The target is a LysM domain-containing protein from Gammaproteobacteria, possibly only one domain of it; LysM domains are best known for binding the sugar chains of peptidoglycan and related polymers. The binder is a 64-residue helical minibinder, altered by one or several substitutions at a time, and each variant is compared with the running best.

Target sequence: MQNSNTSQQKISHIVKSGDTLWDIARKYKISTKQLAKWNGMAPGDMLHPGKTLVVWQESGVTSGVTKKLTYTVRNGDSLSLIASKFNVKVSDIGKWNSLNTKRYLQPGQKLKLYVDVTRLNASS
Starting binder sequence: SPSPEEEAAIAELRRIFLANLKPEHRELFKRYWEEYKRRRGGKVREQDIFLAIYDFNQLIAAAQ

Here is the predicted structure of the unmutated complex.
Amino acid sequence: MQNSNTSQQKISHIVKSGDTLWDIARKYKISTKQLAKWNGMAPGDMLHPGKTLVVWQESGVTSGVTKKLTYTVRNGDSLSLIASKFNVKVSDIGKWNSLNTKRYLQPGQKLKLYVDVTRLNASS
Amino acid sequence: SPSPEEEAAIAELRRIFLANLKPEHRELFKRYWEEYKRRRGGKVREQDIFLAIYDFNQLIAAAQ
């Protein structure tokens, strides 16, 4: 596990009197099942005050990490090809750049893209 | 070659992608990205890591 690189936030939560797994999961906006799994517990297990729970939390409150990229159009690019490579919608590229969809892209043209790095995975 | 700021941005994007990648593919992507950079003489820009990720995902899909 390569958690020393700060790519994931490890939080140590000290259980307080009256805490439940549900309360803690809600506080950190994670599922109760996931919190229990990280700590070797069942969702219904008793929590004792003073116990330390491990919480793995991604940056931000939302499900993704959006990065602004200035993309330099290459020879042979099209809006649809760029959209596919960055997993964004053609309509969004148009919106972000105030493009008329009837205009041709010029090589060297700069496009603003807002790309969710956490959603670039696999099954596409 | 990229500026220190761009190098840091690339490193951050690499960390975020790896954190969201299936564990069994993490070492493979690390090696893929290092090779990607070497083939380009270290002259990579921020957009290049996104393009490398796209290519990597295509390779993983083809290997199924």
């Amino acid at each position: 596990m390569q958690n020393s690189n700060t790519s994931q936030q490890k939080i140590s939560h000290i259980v307080k009197s009256g805490d439940t797994l549900w309360d803690i999961a809600r506080k950190y906006k994670i599922s109760t099942k996931q919190l229990a799994k990280w700590n070797g517990m069942a969702p219904g297990d008793m929590l004792h005050p003073g116990k330390t729970l491990v919480v793995w939390q991604e940056s931000g409150v939302t499900s993704g990490v959006t990065k602004k990229l200035t993309y330099t159009v290459r020879n042979g690019d099209s809006l649809s090809l760029i959209a596919s490579k960055f997993n964004v919608k053609v309509s969004d590229i148009g919106k972000w750049n105030s493009l008329n969809t009837k205009r041709y892209l010029q090589p060297g043209q700069k496009l603003k893209l807002y790309v969710d790095v956490t959603r670039l995975n696999a099954s596409s | 070659s990229p500026s220190p700021e761009e190098e840091a941005a690339i490193a951050e994007l690499r960390r975020i992608f790896l954190a969201n990648l299936k564990p069994e593919h993490r070492e493979l992507f690390k090696r893929y990205w290092e090779e990607y950079k070497r083939r380009r003489g270290g002259k990579v820009r921020e957009q290049d890591i996104f393009l490398a990720i796209y290519d990597f995902n295509q390779l993983i899909a083809a290997a199924q």

No binding has been measured here: the structures and the effects described are all computed. The target's site has a greasy centre, formed by L69, V115 and V117 with F86 and L120 beside them. Around it lie the positive side chains of K67, R74 and K85, and a polar loop running from T118 to S124. The starting binder covers this surface with two helices. From helix 1, binder residues L13, I16, F17 and N20 reach V65, K67, V117, T118 and L120 of the target. From helix 3, binder F50 sits over the greasy centre, L51 and Y54 lie near K85, Q47 hydrogen-bonds to the backbone of T72, D48 forms a salt bridge with R74, and N57 hydrogen-bonds to the backbone of L120 and A122.

Trial 1 tests L51→R, in helix 3. When this substitution is introduced, the predicted complex with the target is much weaker, and the starting design remains the running best. Binder L51 packs against R74, K85 and F86 of the target. No reliable placement emerges for the variant, so its contacts cannot be read. Arginine replaces a greasy side chain with a positive charge beside two target residues that are also positive, and repulsion is the likely problem.

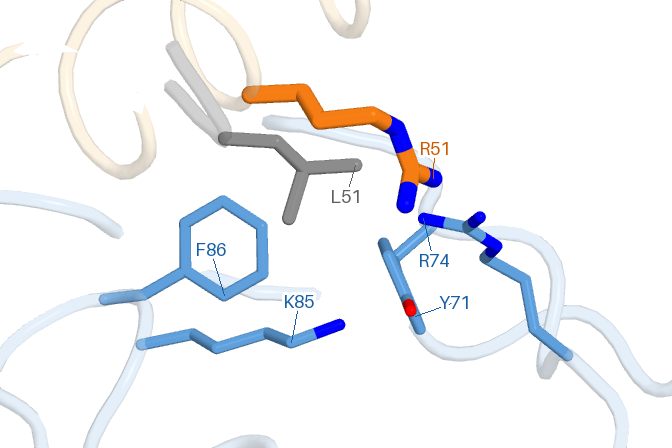
Binder L51→R, with the old side chain in gray, the new one in orange, and target residues Y71, R74, K85 and F86 in blue. Only one of the repeated predictions is pictured each time, with dashes for its possible hydrogen bonds; a bond that most other predictions lack is treated as absent in the text.

Trial 2 tests F50→Y, at the middle of helix 3. In silico, the variant's affinity is improved over the running best, and Y50 is carried forward. The old phenylalanine touches L69, F86, V115, V117 and L120 of the target, and the tyrosine touches the same five. The binder shifts slightly on the surface, and its Y54 gives up a contact with target S84. Tyrosine keeps the aromatic ring and adds a hydroxyl, but the listed contacts do not show where the predicted gain comes from.

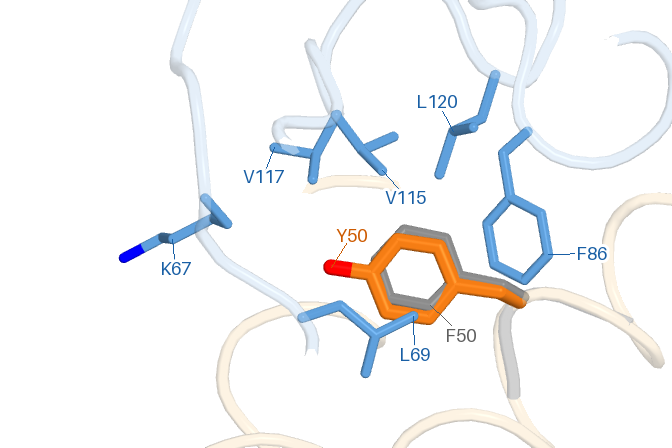
Binder F50→Y, with the old binder laid onto the new pose, beside target residues K67, L69, F86, V115, V117 and L120.

Trial 3 tests E12→Q/E46→D/D48→F/L51→N. The combination is predicted to compromise affinity for the target severely, and the running best stands. Before the change, binder E12 grazes K67, E46 packs on L69, and L51 packs on Y71 and F86, while D48 has no steady contact. None of the new side chains can be placed with confidence. Two substitutions remove negative charge from a binder facing a largely positive rim, which may contribute, but the four effects cannot be separated.

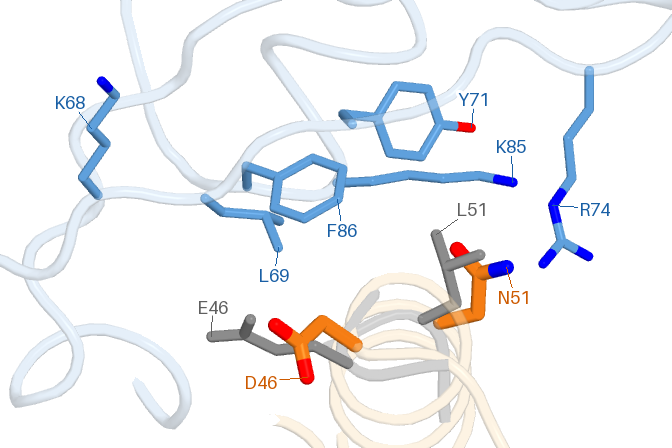
Binder L51→N and E46→D, laid onto the earlier design's pose, near target residues K68, L69, Y71, R74, K85 and F86.

Trial 4 tests F17→W/E46→D/D48→S/Y54→F. With these substitutions, the binder is expected to bind far less tightly, and the running best is kept. In helix 1, binder F17 packs on L120 and N121 of the target; in helix 3, E46 touches L69 and Y54 touches K85. The variant yields no dependable pose to compare with these. Tryptophan is bulkier than phenylalanine and may crowd the loop, yet any of the other three substitutions could be responsible instead.

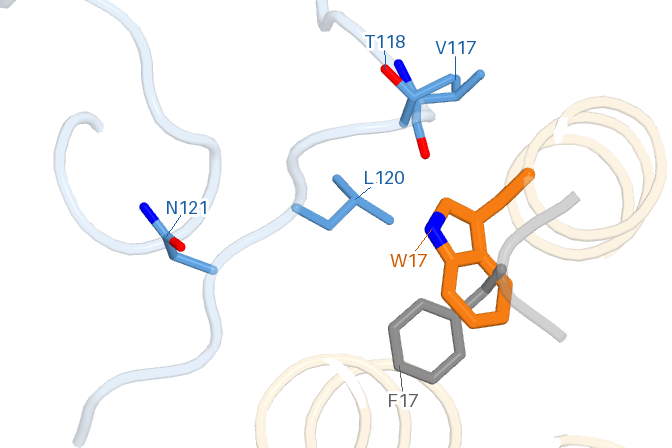
Binder F17→W, facing target residues V117, T118, L120 and N121.

Trial 5 tests E12→R/R45→E/Q47→L/Y54→F. When the four are introduced together, the modelled complex with the target is much weaker, so none is retained. Binder R45, in the loop before helix 3, lies close to K110 of the target, a pairing of like charges that glutamate would reverse. Against that, E12→R puts a positive charge near K67, and Q47→L removes a side chain that hydrogen-bonds to the backbone of T72 and packs on L69 and Y71. The model finds no trustworthy position for the variant. The loss of Q47's polar group is one plausible cause, though this set does not isolate it.

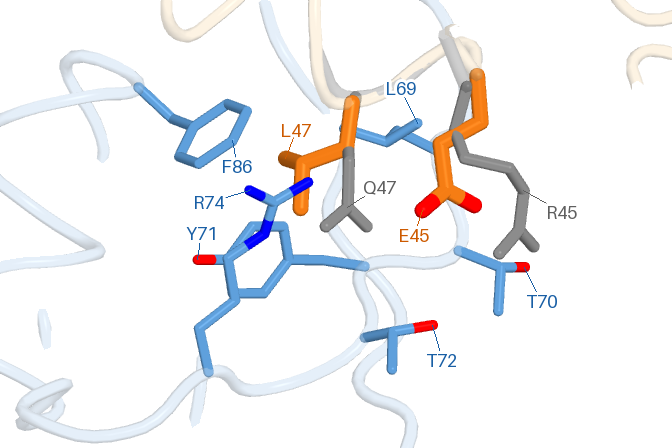
Binder Q47→L and R45→E, laid onto the earlier design's pose, near target residues L69, T70, Y71, T72, R74 and F86.

Trial 6 tests F17→Y/N20→L/R45→L/I53→A. In silico, this variant's affinity is improved over the running best, and all four substitutions are carried forward. Y17 keeps the contacts of F17 with L120 and N121 of the target. At position 20, the binder's backbone hydrogen bond to N121 persists, while the new leucine packs on T118, L120 and N121. L45 no longer sets a positive charge near K110, and A53 gives up the packing of I53 on L120. The pose also shifts, bringing binder R40 close to R74, a pairing of like charges. The added greasy contact from L20 is a reasonable explanation, but the four substitutions arrive together and none can be credited alone.

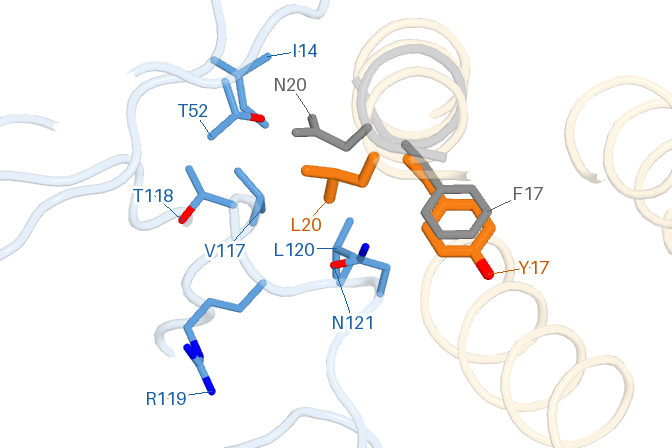
Binder N20→L and F17→Y, with the old binder laid onto the new pose, near target residues I14, T52, V117, T118, R119, L120 and N121.

Trial 7 tests E12→N/L20→M/E46→W/N57→D. The set is predicted to compromise affinity for the target severely, and the running best is unchanged. Here a pose can be read. N12 loses the salt bridge that binder E12 makes with K67 and only grazes V117. M20 packs on L120, N121 and A122, but the contact with T118 and the backbone hydrogen bond to N121 disappear. W46 reaches K67, L69, V115 and V117, more of the target than E46 touches. D57 hydrogen-bonds to S124 and the backbone of S123 in place of the backbone of L120. Losing the charge pair with K67 may matter, but the blame cannot be divided; the wider contact of W46 does not rescue the set.

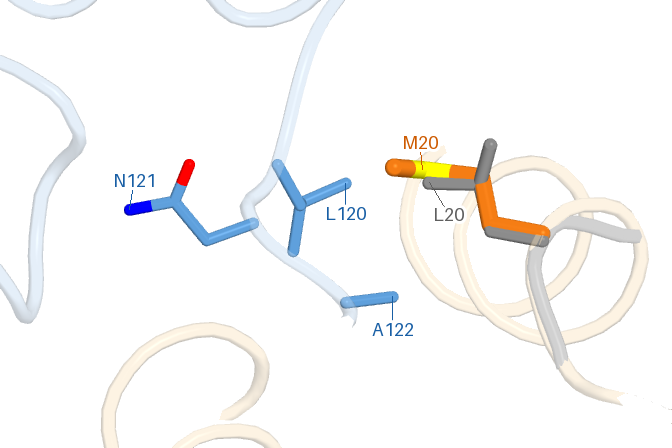
Binder L20→M, with the old binder laid onto the new pose, near target residues L120, N121 and A122.

Trial 8 tests N57→R, near the end of helix 3. With this substitution, the binder is expected to bind far less tightly, and N57 stays. The arginine still packs on N121 of the target and hydrogen-bonds to the backbone of L120, and it adds a bond to the backbone of A122. Elsewhere, binder L20 loses its packing on L120 and N121. The larger, charged side chain probably disturbs its surroundings more than the extra hydrogen bond repays.

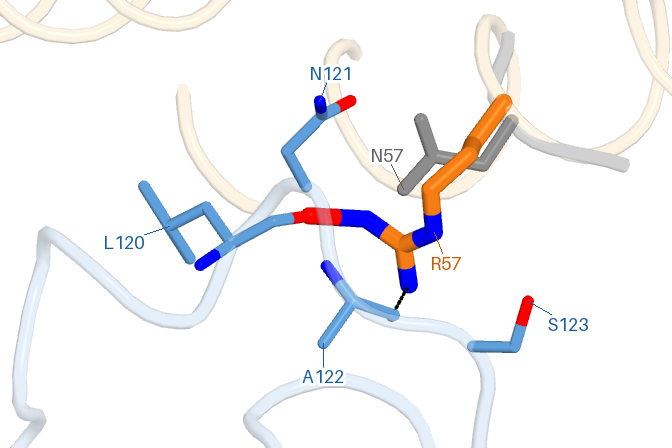
Binder N57→R, near target residues L120, N121, A122 and S123.

Trial 9 tests Y17→L, in helix 1. When it is introduced, the predicted complex with the target is weaker, and Y17 is kept. Binder Y17 packs on L120 and N121, whereas the leucine turns up against V117. The pose moves too: L20 loses its packing on L120 and its backbone hydrogen bond to N121, and L13 leaves V117, while L20 gains V117 and N57 gains a hydrogen bond to N121. Leucine is smaller and has no aromatic ring, which probably leaves the loop less well covered.

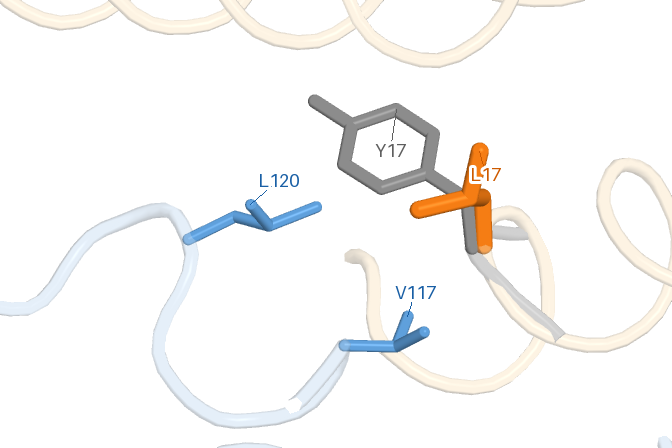
Binder Y17→L, with the old binder laid onto the new pose, near target residues V117 and L120.

Trial 10 tests L20→N/R40→L/Y50→L/L51→D. In silico, this variant's affinity is sharply lower than that of the running best, which is retained. Binder L20 packs on T118, L120 and N121; Y50 covers L69, F86, V115, V117 and L120; L51 touches Y71, K85 and F86. R40, in helix 2, lies near R74, so R40→L would remove a clash of like charges. The variant has no credible pose. Losing greasy or aromatic surface at three contact positions at once is the likeliest explanation, with no way to rank the three.

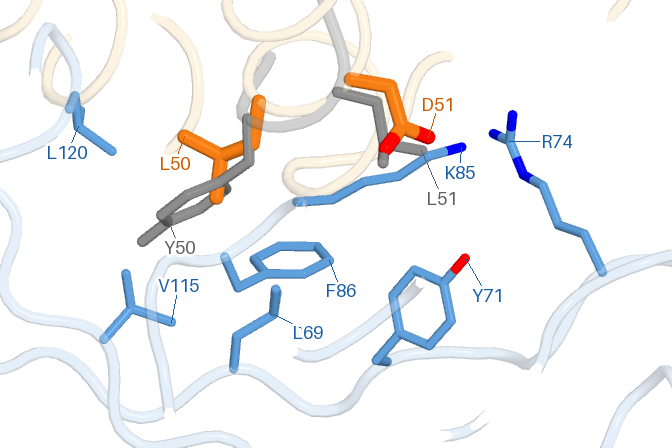
Binder Y50→L and L51→D, laid onto the earlier design's pose, near target residues L69, Y71, R74, K85, F86, V115 and L120.

Trial 11 tests Y17→M/A19→S/L20→I/Y50→K. The combination is predicted to compromise affinity for the target severely, and nothing is carried forward. Position 19 of the binder makes no steady contact with the target, but the other three belong to the interface. The new side chains cannot be placed reliably. Y50→K stands out on chemical grounds, since it puts a positive charge where an aromatic ring covers the greasy centre; still, the set does not prove it decisive.

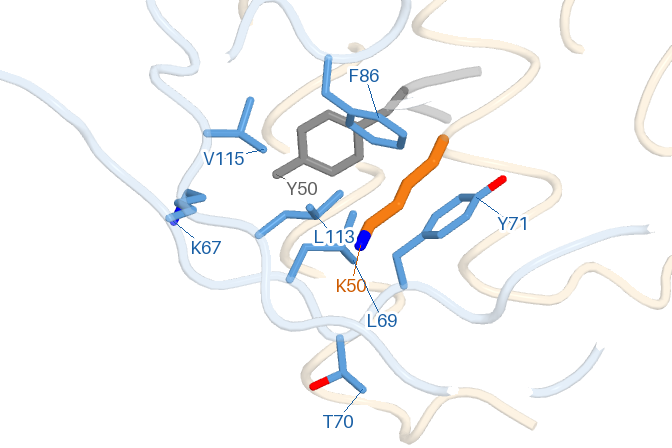
Binder Y50→K, laid onto the earlier design's pose, near target residues K67, L69, T70, Y71, F86, L113 and V115.

Trial 12 tests Y17→F/L20→N/Y50→L/L51→D. With these substitutions, the binder is expected to bind far less tightly, and the running best remains. Phenylalanine restores the starting side chain at position 17, where it earlier made the same contacts with L120 and N121 as tyrosine does. The other three substitutions also appear in trial 10, and again no pose can be trusted. The shared loss of greasy and aromatic surface is the simplest reading, though the effect of Y17→F stays hidden.

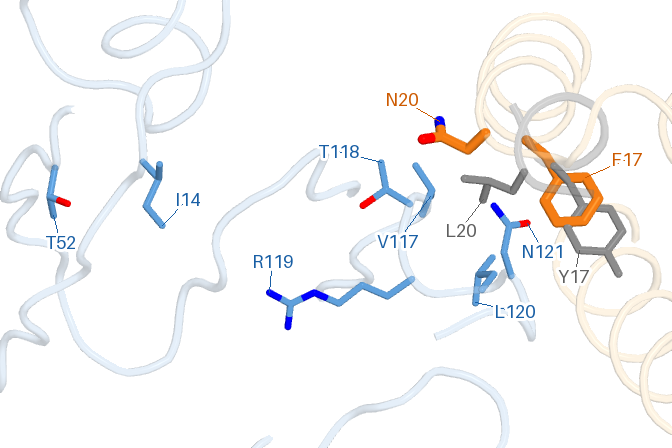
Binder L20→N and Y17→F, near target residues I14, T52, V117, T118, R119, L120 and N121.

Trial 13 tests Q47→L alone, near the start of helix 3. When it is introduced, the modelled complex with the target is much weaker, and Q47 is kept. The glutamine packs on L69, Y71 and T72 of the target and hydrogen-bonds to the backbone of T72. No firm placement is found for the variant. Leucine is similar in size but cannot make that hydrogen bond, which probably accounts for much of the loss.

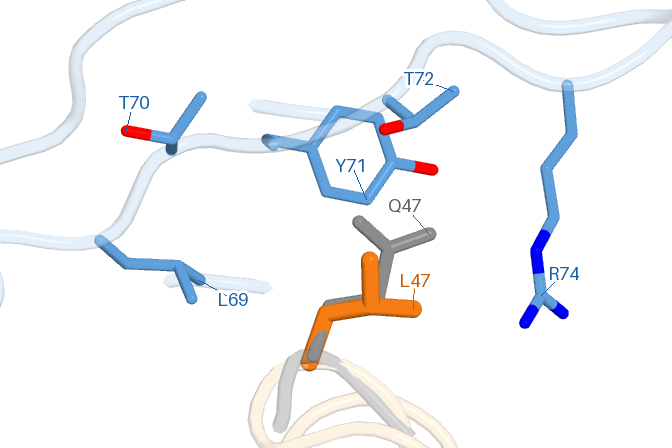
Binder Q47→L, laid onto the earlier design's pose, near target residues L69, T70, Y71, T72 and R74.

Trial 14 tests Q47→R at the same position. In silico, the variant's affinity is sharply lower than that of the running best, and Q47 stays again. The contacts at stake are those with L69, Y71 and T72, and once more the variant's pose is too uncertain to interpret. Arginine can still hydrogen-bond, so polarity alone does not seem to be enough; its greater length and its positive charge, near R74, are the likely handicaps.

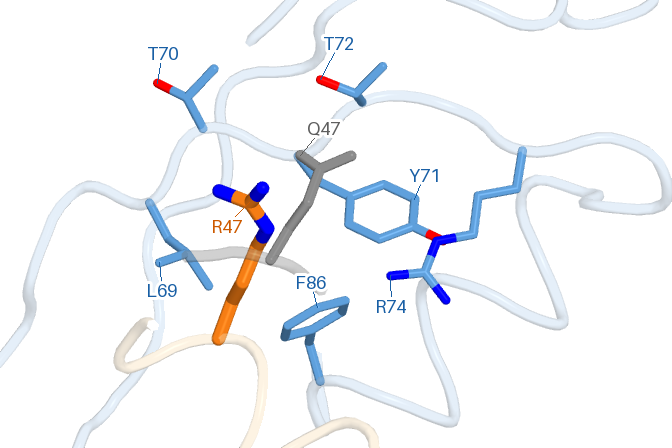
Binder Q47→R, near target residues L69, T70, Y71, T72, R74 and F86.

Trial 15 tests N57→D alone. This substitution is predicted to compromise affinity for the target severely, and N57 is retained. The aspartate still packs on N121 and hydrogen-bonds to S123, but the bond from N57 to the backbone of L120 is gone. With the shift in pose, binder E12 loses its salt bridge with K67, and L20 loses its packing on N121. Aspartate is close to asparagine in size, so the change from a neutral amide to a negative charge is the probable cause.

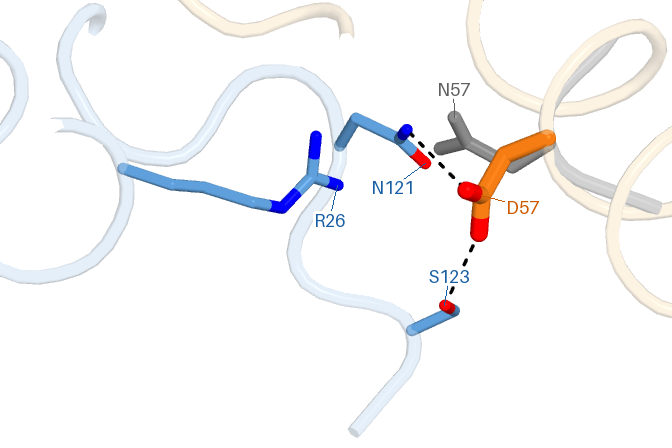
Binder N57→D, with the old binder laid onto the new pose, near target residues R26, N121 and S123.

Trial 16 tests E7→A/L13→I/R14→M/L59→K. With these substitutions, the binder is expected to bind more tightly, and all four are carried forward. Only position 13 touches the target: L13 packs on V117, while I13 packs on K67. Positions 7, 14 and 59 make no steady contact before or after. The interface therefore offers little to explain the predicted gain, and it cannot be assigned to any one substitution.

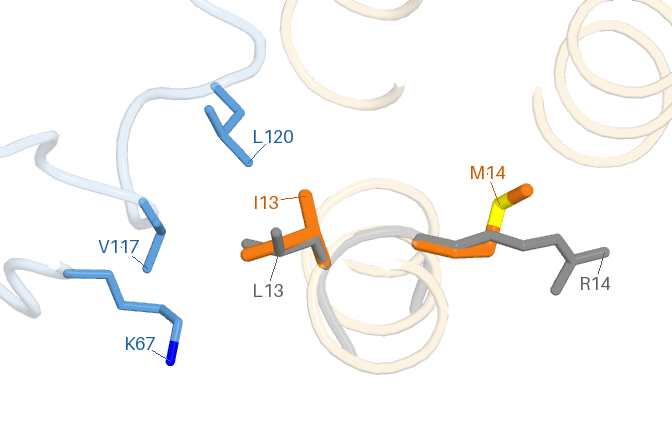
Binder L13→I and R14→M, near target residues K67, V117 and L120.

Trial 17 tests I16→F, in helix 1. When it is introduced, the predicted complex with the target is essentially no different, and I16 is kept. The isoleucine packs on V117; the phenylalanine packs on V117 and also on V65. The larger greasy side chain appears to be accommodated, but its extra contact brings no clear predicted benefit.

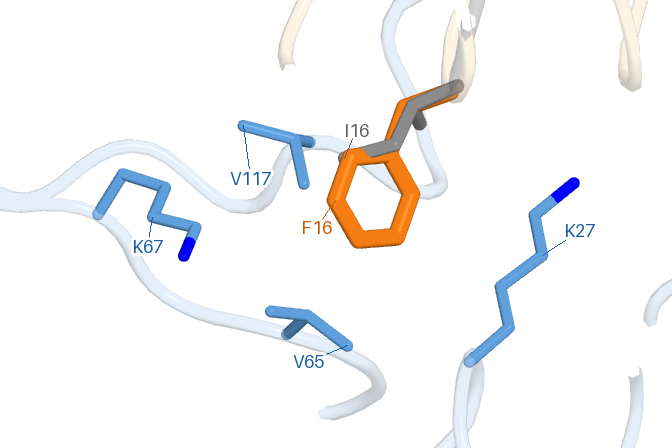
Binder I16→F, with the old binder laid onto the new pose, near target residues K27, V65, K67 and V117.

The overall best is the design from trial 16. It differs from the start by E7→A, L13→I, R14→M, F17→Y, N20→L, R45→L, F50→Y, I53→A and L59→K, and its affinity is predicted to be far better than that of the starting design.

Best binder sequence: SPSPEEAAAIAEIMRIYLALLKPEHRELFKRYWEEYKRRRGGKVLEQDIYLAAYDFNQKIAAAQ

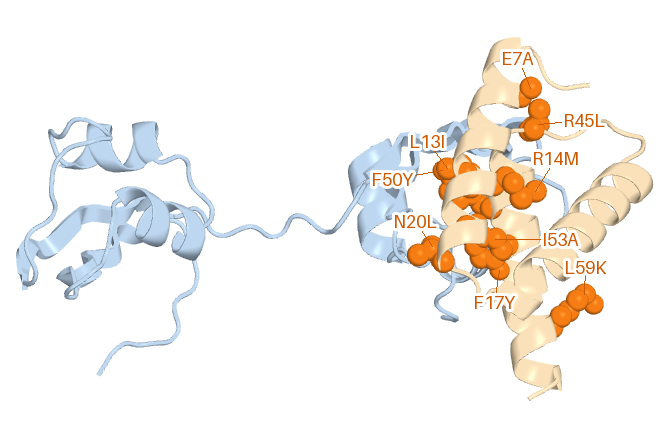
The whole complex, with the target in pale blue, the binder in pale orange, and the side chains that differ from the start shown as orange spheres.

The predictions favor a binder that matches a greasy centre, a positive rim and a polar loop. Over L69, F86, V115, V117 and L120 of the target, binder position 50 wants an aromatic side chain, and tyrosine is preferred to phenylalanine; leucine and lysine fail there, though only in combinations. Beside it, position 51 wants a greasy residue: arginine fails alone, and asparagine and aspartate fail in company. Position 47 wants glutamine, since neither leucine nor arginine replaces it. Position 57 wants asparagine, since both charged replacements fare badly even though they keep some hydrogen bonds.

On helix 1, position 17 favors an aromatic ring against L120 and N121, with leucine predicted to be worse. Leucine at position 20 suits the same loop, although its benefit and the failures of its replacements are seen only in combinations. Position 16 accepts either isoleucine or phenylalanine. Negative charge at positions 12 and 48 can pair with K67 and R74, a sensible feature to keep, though never tested in isolation. What the predictions advise against is positive charge facing this rim, charge at positions 47, 51 and 57, and the assumption that more contacts or hydrogen bonds always mean tighter binding.